Biochemist: The target is the anti-sigma factor antagonist from Blautia: MCLSIFKHILSGREKMSLKIEKKNEGTKDTVFLTGRLDTTTASELDTFAEKELINTQELVLDFTGLEYISSAGLRVILKMQKLMNVKGTMKLIHVSDIIQDVFDITGFADILSIE

The starting antibody Fv is: VH: QVQLVQSGAEVKKPGSSVKVSCKASGYRFVLYETSWVRQAPGQGLEYLGYIWPIIDDINYNEKFKGRVTITADKSTSTAYMELSSLRSEDTAVYYCARQKIKSGSYTGLDVWGQGTMVTVSS VL: DVVMTQSPLSLPVTLGQPASISCRSSQSLLTGNGNNLLNWFQQRPGQSPRRLIYKGSNRDSGVPDRFSGSGSGTDFTLKISRVEAEDVGVYYCMQGRQEPYTFGQGTKLEIK

Backbone model:
């Protein structure tokens, strides 16, 4: 009973946070994603891209701290890729093996540039 | 084999609507944009809009002022274009065409359907 | 909207001679990654359009090497080095840089 309740509480906390940080170098922006990119946090990245990446020509998404990505998170990544196809370039770095498998299974690896 | 197969020719009265289907085969339908283009008799090509099913991204040429609706059925790999409040000047061949979205490479309208003749007359 | 202007609109050509079609856009089609988002299509009589060239100069699979695309930014050219009878049809440029995507008026190639 206590172990079951503890697992439930931890699961809820893990779904509720995403940290987005940007390093600007002229027209290059490196965006660091930490935590979870899920149904409850996907809109934060979407809003960030709309407001903070207006002048970006070279975009690097650093997945080092990204623990989880949902279908909602994946959709935001694809939307960003489409916008960057006109503005310049986008690539993803430090993608974990688990997330890479998701990209492979969904066919997103054919759309995204992953290093 | 990659192909797009459209529904058959239609004859419509002014003020009515038409819905043209475009069935995709030979590729993962949801990963590509499906665009709609029309051609009036003896005229050039005119872009109507697209749908990208994987993210439900839809865009319309503003010229059609809300008369066009583009949808997709992911389960049947079929795109639809509906044009309402039809006028005689909407008489045209309507084409669907696919468009690949890929990092660093844009390849527009690489595969086309056979076209659907829509005739609007009283 | 980006305006695409083709010239000439009518192009009678003798078999075996070269043909050249110009396409000009009202805005640059060059992206930040160096790609020109300009396509060329061929429409033979009674057929759907067929893509010939993408990104300004890349020949599509199965397109004869007598077709070539060149240009950058706002000025683009489709060349046919030696016109054959099967080349009869209407040729369109299309920009994919800004929605709505727009086409040139078309160039009708005929054998004289």
């Amino acid at each position: 009973m206590c172990l079951s309740i503890f697992k439930h509480i931890l699961s809820g906390r893990e779904k509720m946070s995403l940290k987005i940080e940007k390093k600007n170098e002229g027209t290059k922006d490196t965006v660091f994603l930490t935590g979870r990119l899920d149904t409850t946090t996907a809109s934060e990245l979407d809003t960030f891209a709309e407001k903070e990446l207006i002048n970006t020509q070279e975009l690097v998404l650093d997945f080092t701290g990204l623990e989880y990505i949902s279908s909602a998170g994946l959709r935001v990544i694809l939307k960003m890729q489409k916008l960057m196809n006109v503005k310049g370039t986008m690539k993803l770095i430090h993608v974990s093996d688990i997330i890479q498998d998701v990209f492979d299974i969904t066919g997103f690896a054919d759309i995204l540039s992953i290093e | 084999q990659v192909q797009l197969v459209q529904s058959g020719a239609e004859v419509k009265k002014p003020g009515s609507s038409v819905k043209v289907s475009c069935k995709a085969s030979g590729y993962r339908f949801v990963l590509y944009e499906t665009s709609w283009v029309r051609q009036a008799p003896g005229q050039g090509l005119e872009y109507l809009g697209y749908i990208w099913p994987i993210i439900d991204d839809i865009n319309y040429n503003e010229k059609f002022k809300g008369r066009v609706t583009i949808t997709a059925d992911k389960s049947t790999s079929t795109a639809y274009m509906e044009l309402s409040s039809l006028r005689s000047e909407d008489t045209a061949v309507y084409y669907c065409a696919r468009q690949k979205i890929k990092s660093g490479s844009y390849t527009g309208l690489d595969v086309w359907g056979q076209g659907t003749m829509v005739t609007v007359s009283s | 909207d980006v305006v695409m202007t083709q010239s000439p609109l009518s192009l009678p050509v003798t078999l075996g001679q070269p043909a050249s079609i110009s396409c000009r856009s009202s805005q640059s089609l060059l992206t930040g990654n160096g790609n020109n988002l300009l396509n060329w299509f061929q429409q033979r009589p009674g057929q759907s359009p067929r893509r010939l060239i993408y990104k300004g100069s890349n020949r599509d699979s199965g397109v004869p090497d007598r077709f070539s695309g060149s240009g950058s930014g706002t000025d683009f050219t489709l060349k046919i080095s030696r016109v054959e009878a099967e080349d009869v049809g209407v040729y369109y440029c299309m920009q994919g840089r800004q929605e709505p995507y727009t086409f040139g008026q078309g160039t009708k190639l005929e054998i004289k």

Every judgment of binding here rests on predicted structures, so contacts and outcomes alike are computed rather than measured.

Numbering sequentially along the heavy (H:) and light (L:) chains, what does H:E33D do in CDR-H1?

Structural biologist: It is predicted to be neutral, so the starting design remains the incumbent. The shorter acid still forms a salt bridge with target K82. That lysine loses its bridge to L:E99, and its hydrogen bond to H:Y50 gives way to packing. Meanwhile L:L37 meets target V86, and L:R97 switches from packing against V86 to hydrogen bonding with its backbone. These shifts may cancel out.

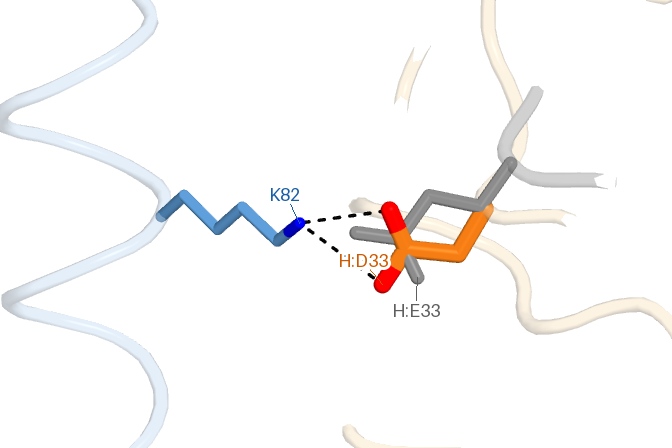
H:E33D beside target K82, with the old side chain gray, the new one orange and the target blue. Throughout, dashed lines are the polar contacts of just the one model drawn; the text counts only contacts that most of the models share.

Biochemist: What about L:R97K in CDR-L3?

Structural biologist: It ranks about level and is not kept. Lysine rests against target V86 as arginine does, presumably because both offer a long aliphatic stem.

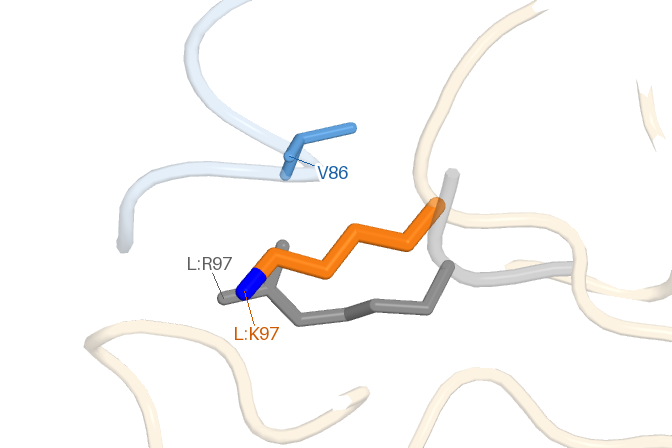
L:R97K beside target V86.

Biochemist: And H:R28Y in CDR-H1?

Structural biologist: This variant underperforms in silico, so arginine stays. H:R28 hydrogen bonds to the backbone of target T106, whereas tyrosine finds no lasting contact. The cost may come from leaving a bulky ring without a partner, rather than simply from losing the bond.

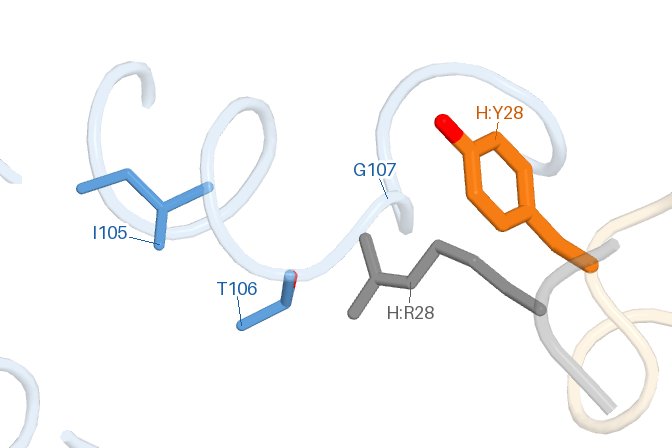
H:R28Y near target I105, T106 and G107.

Biochemist: How does H:S103T in CDR-H3 fare?

Structural biologist: The modelled interface deteriorates, and the change is dropped. Both residues make a backbone-to-backbone hydrogen bond with target I111 and lie against L112 and S113, so the contacts don't explain the result. Perhaps a branched side chain fits awkwardly where the backbones meet.

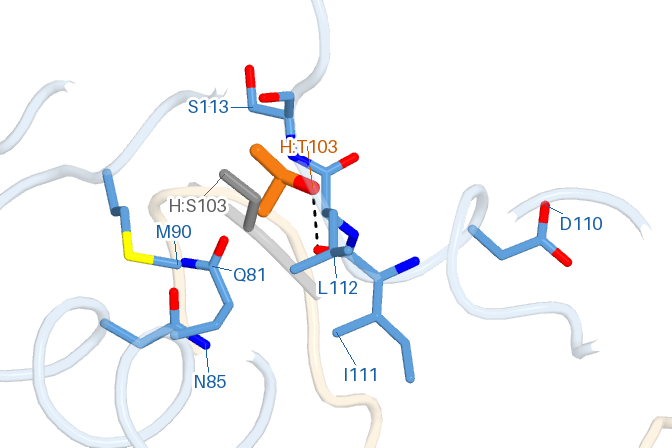
H:S103T with target residues including I111, L112 and S113.

Biochemist: What happens with H:I54V in CDR-H2?

Structural biologist: It is predicted to bind better and becomes the incumbent. Valine, like isoleucine, sits against the hydrophobic helix residues L78 and F108 of the target. The unchanged partners leave the gain unexplained, though one carbon fewer may let the loop settle more comfortably.

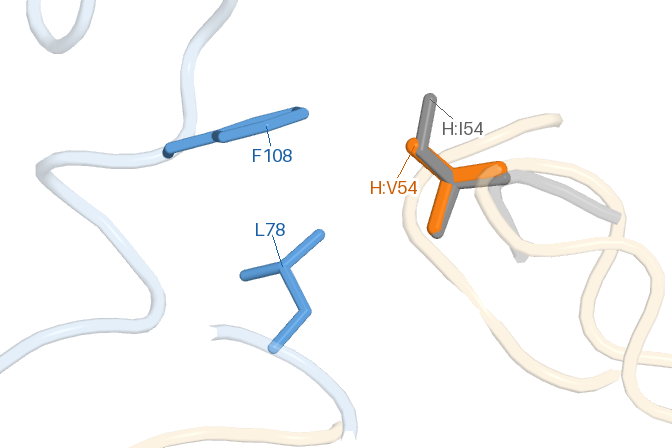
H:I54V beside target L78 and F108.

Biochemist: How about H:D57E/H:S103A/H:S105D/L:R97K, across CDR-H2, CDR-H3 and CDR-L3?

Structural biologist: The ranking hardly moves, and none is retained. H:E57 preserves the salt bridge to target K82, while H:A103 keeps serine's backbone bond to target I111 and its packing. Neither residue at H:105 steadily engages the target, and L:K97 leans on target V86 where arginine only grazes it. The H:S103 hydroxyl looks dispensable, although opposing effects could be hidden in the combination.

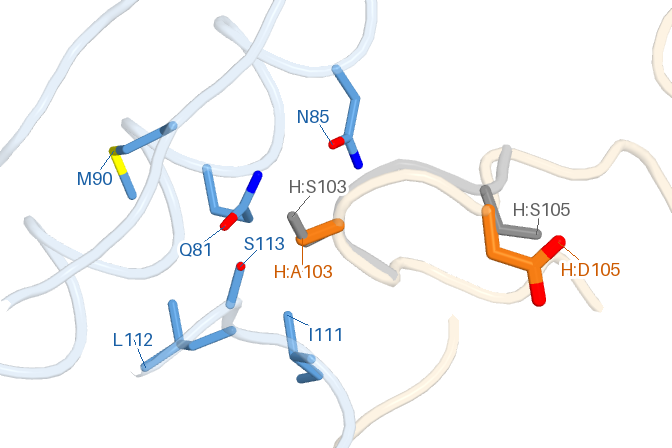
H:S103A/H:S105D with target residues including N85, I111, L112 and S113.

Biochemist: What does H:S103H do?

Structural biologist: It ranks lower, so serine stays. Histidine keeps the backbone bond to target I111, adds backbone bonding and packing with D110, and hydrogen bonds to the L112 backbone, but loses serine's packing against L112 and S113. Taken with threonine, this suggests that a small side chain matters more here than extra hydrogen bonds.

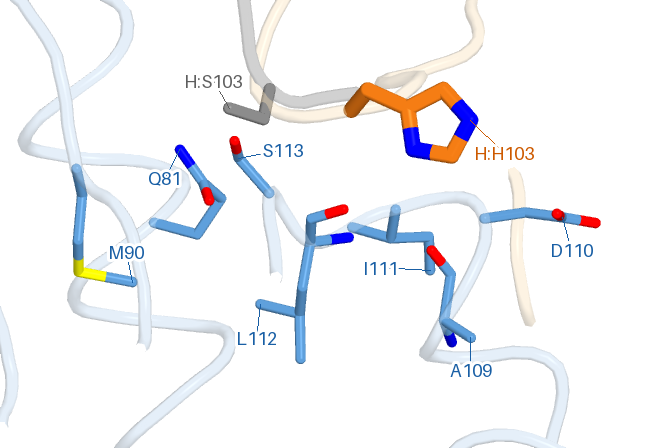
H:S103H with target residues including D110, I111, L112 and S113.

Biochemist: And L:E99Q in CDR-L3?

Structural biologist: The modelled interface improves, making this the incumbent. Glutamate forms a salt bridge with target K82, while glutamine has no persistent target contact, so the contacts alone don't account for the gain. Since H:E33 and H:D57 already pair with that lysine, a further acid may cost more in repulsion and desolvation than it returns.

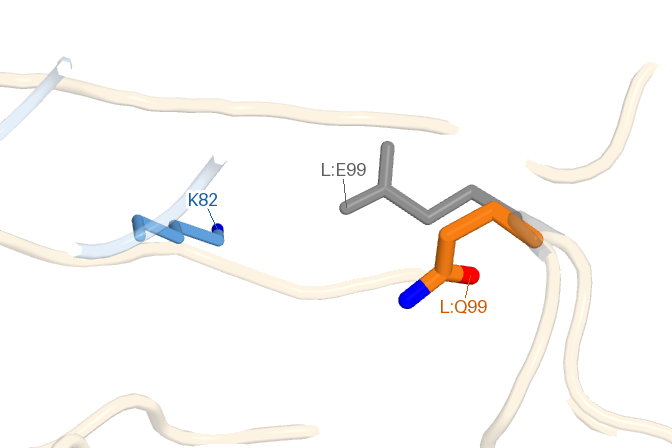
L:E99Q near target K82.

Biochemist: What comes of H:E33D/H:S105D/H:T107S/L:N33S, in CDR-H1, CDR-H3 and CDR-L1?

Structural biologist: This variant outperforms the incumbent in silico, and all four changes carry forward. H:D33 holds the bridge to target K82. H:D105 loses serine's faint touch on target N85, and H:107 has no stable target contact either way. L:S33 still lies against target G88, but gives up asparagine's hydrogen bond to that backbone and its contact with T89.

Elsewhere, H:I101, H:Y106 and L:L37 gain packing against target K82, N85 and V86, respectively, while hydrogen bonds from H:Y50 to K82 and from the H:K102 backbone to N85 disappear. Broader packing may outweigh the lost bonds, but no single change can take the credit.

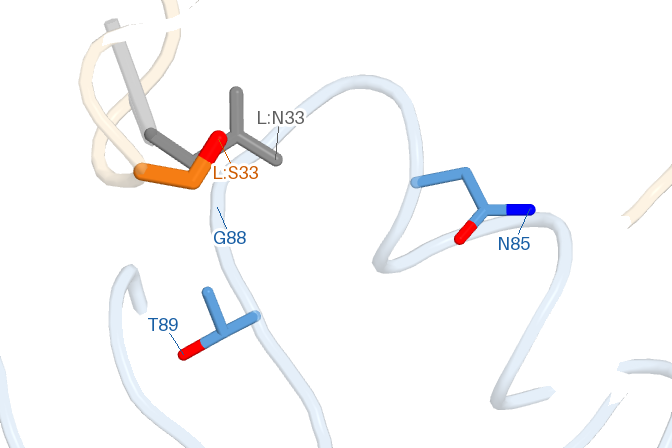
L:N33S near target N85, G88 and T89.

Biochemist: How does H:R28S/H:I101W/H:K102L/L:G32Y, in those same loops, compare?

Structural biologist: It is predicted to bind far worse and is discarded. H:S28 loses the bond to target T106. H:W101 extends isoleucine's contact with target K82 to N85 and V86, but H:L102 only brushes target D110 and nearby residues, where lysine packs against that acid. L:Y32 trades glycine's backbone bond with target K87 for contact with Q57 and G88.

H:S103 also shifts its backbone bond from target I111 to D110, and hydrogen bonds to S113 instead of packing there. The added bulk may displace the loops, though the individual effects can't be separated.

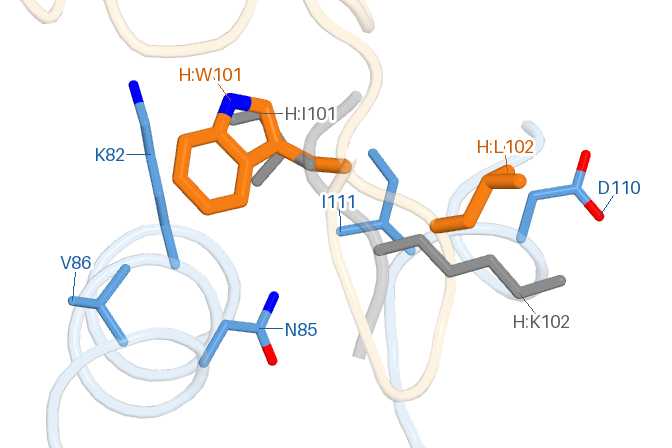
H:I101W/H:K102L with target K82, N85, V86, D110 and I111.

Biochemist: What about H:Y50D/H:K102Y/H:Y106S/L:R97M, in CDR-H2, CDR-H3 and CDR-L3?

Structural biologist: It ranks far lower, and the incumbent stands. H:D50 loses tyrosine's packing against target K82, and H:S106 merely skims N85 where tyrosine covers N85 and V86. H:Y102 exchanges contact with target D110 for a backbone hydrogen bond to N85, while L:M97 loses arginine's bond to the V86 backbone. Stripping aromatic rings from this target helix is a plausible cause, but is not isolated here.

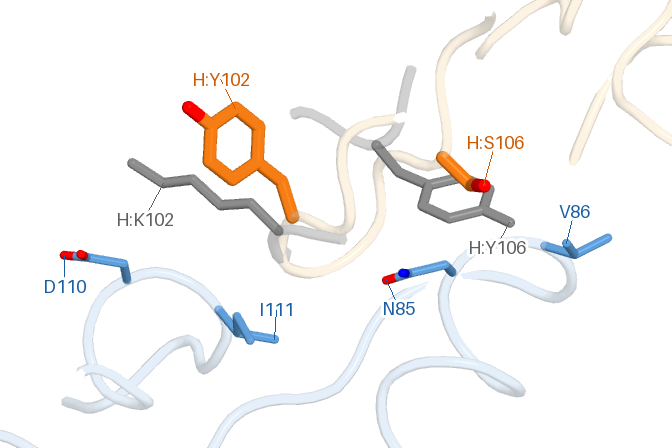
H:K102Y/H:Y106S with target N85, V86, D110 and I111.

Biochemist: And L:R97M alone?

Structural biologist: That change is predicted to be neutral and is not adopted. Methionine cannot donate arginine's hydrogen bond to the target V86 backbone and makes only glancing contact. The bond therefore seems expendable, and the previous drop probably involves the other changes.

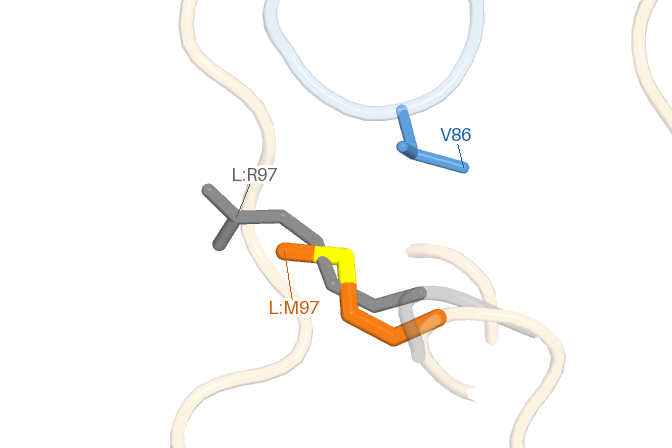
L:R97M beside target V86.

Biochemist: What does L:R97I give?

Structural biologist: It performs about the same in silico, so arginine remains. Isoleucine replaces the hydrogen bond with nonpolar packing against target V86, and H:I55 gains a backbone hydrogen bond to target R75. L:97 appears to tolerate both charged and hydrophobic side chains.

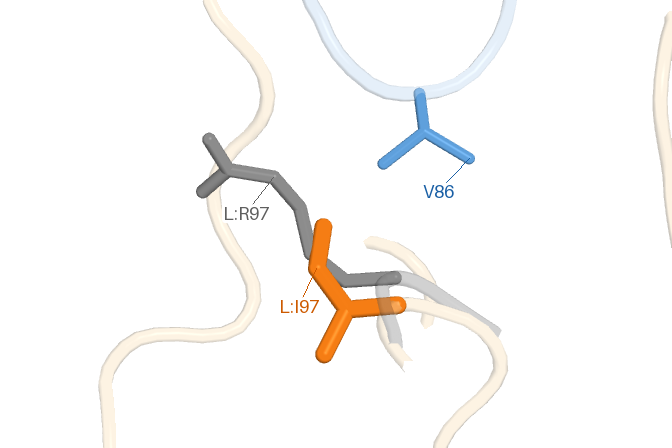
L:R97I beside target V86.

Biochemist: How does H:R28N fare in CDR-H1?

Structural biologist: The modelled interface is about as good, leaving the incumbent in place. Asparagine loses the bond to the target T106 backbone and finds no steady replacement. That suggests tyrosine's penalty comes from its size or character more than from the missing bond.

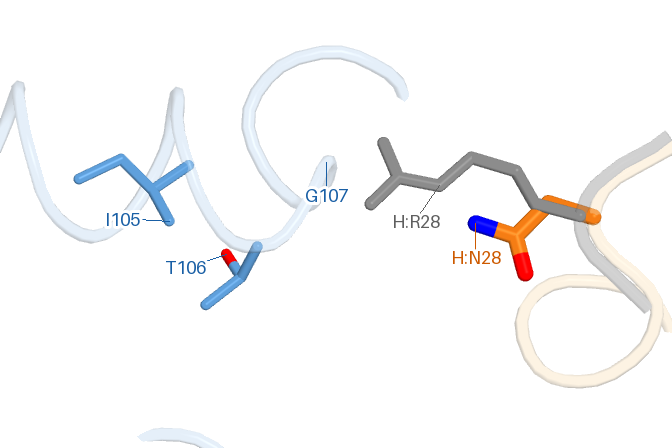
H:R28N near target I105, T106 and G107.

Biochemist: And H:K102R/H:Y106V/L:G32D/L:S33D, in CDR-H3 and CDR-L1?

Structural biologist: The set is predicted to be deleterious and is not kept. H:R102 only grazes target N85, D110 and I111, losing lysine's packing against D110. H:V106 reaches target N85 but no longer V86. L:D32 swaps the backbone bond with target K87 for a hydrogen bond and packing with Q57, and L:D33 contacts T89 as well as G88. The new loop contacts apparently fail to offset the losses, though no one change can be blamed.

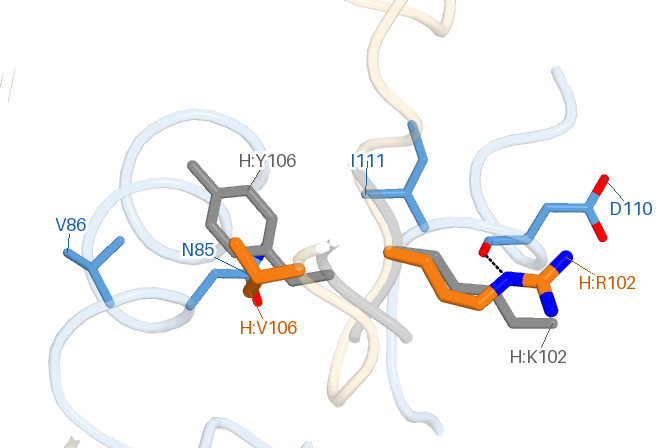
H:K102R/H:Y106V with target N85, V86, D110 and I111.

Biochemist: Which design ranks highest overall?

Structural biologist: The one carrying H:E33D/H:I54V/H:S105D/H:T107S/L:N33S/L:E99Q. It ranks far higher than the start, and its interface is predicted with confidence.

Its sequence is: VH: QVQLVQSGAEVKKPGSSVKVSCKASGYRFVLYDTSWVRQAPGQGLEYLGYIWPVIDDINYNEKFKGRVTITADKSTSTAYMELSSLRSEDTAVYYCARQKIKSGDYSGLDVWGQGTMVTVSS VL: DVVMTQSPLSLPVTLGQPASISCRSSQSLLTGSGNNLLNWFQQRPGQSPRRLIYKGSNRDSGVPDRFSGSGSGTDFTLKISRVEAEDVGVYYCMQGRQQPYTFGQGTKLEIK

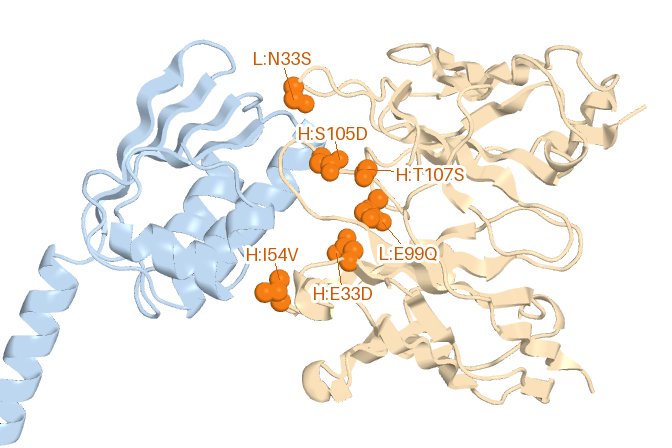
The final complex, with the target pale blue, the binder pale orange and side chains that differ from the start as orange spheres.

Biochemist: So what does this target want from a binder?

Structural biologist: The predictions favor hydrophobic cover over target L78 and F108, supplied by H:L31, H:W52, H:V54 and H:I55, with valine preferred to isoleucine at H:54. Target K82 is met by acids at H:33 and H:57 and flanked by H:Y50, H:W52 and H:I101, while neutral glutamine is favored over another acid at L:99.

They also favor a small residue at H:103, whose backbone pairs with target I111. Glycine at L:32 beside target K87, lysine at H:102 against D110 and tyrosine at H:106 over N85 and V86 look worth keeping, though that evidence comes from combined changes. L:97 is permissive, and H:28 accepts arginine or asparagine.

The predictions argue against threonine or histidine at H:103 and tyrosine at H:28. Less certainly, they disfavor adding large rings at H:101 and L:32 or removing those at H:50 and H:106.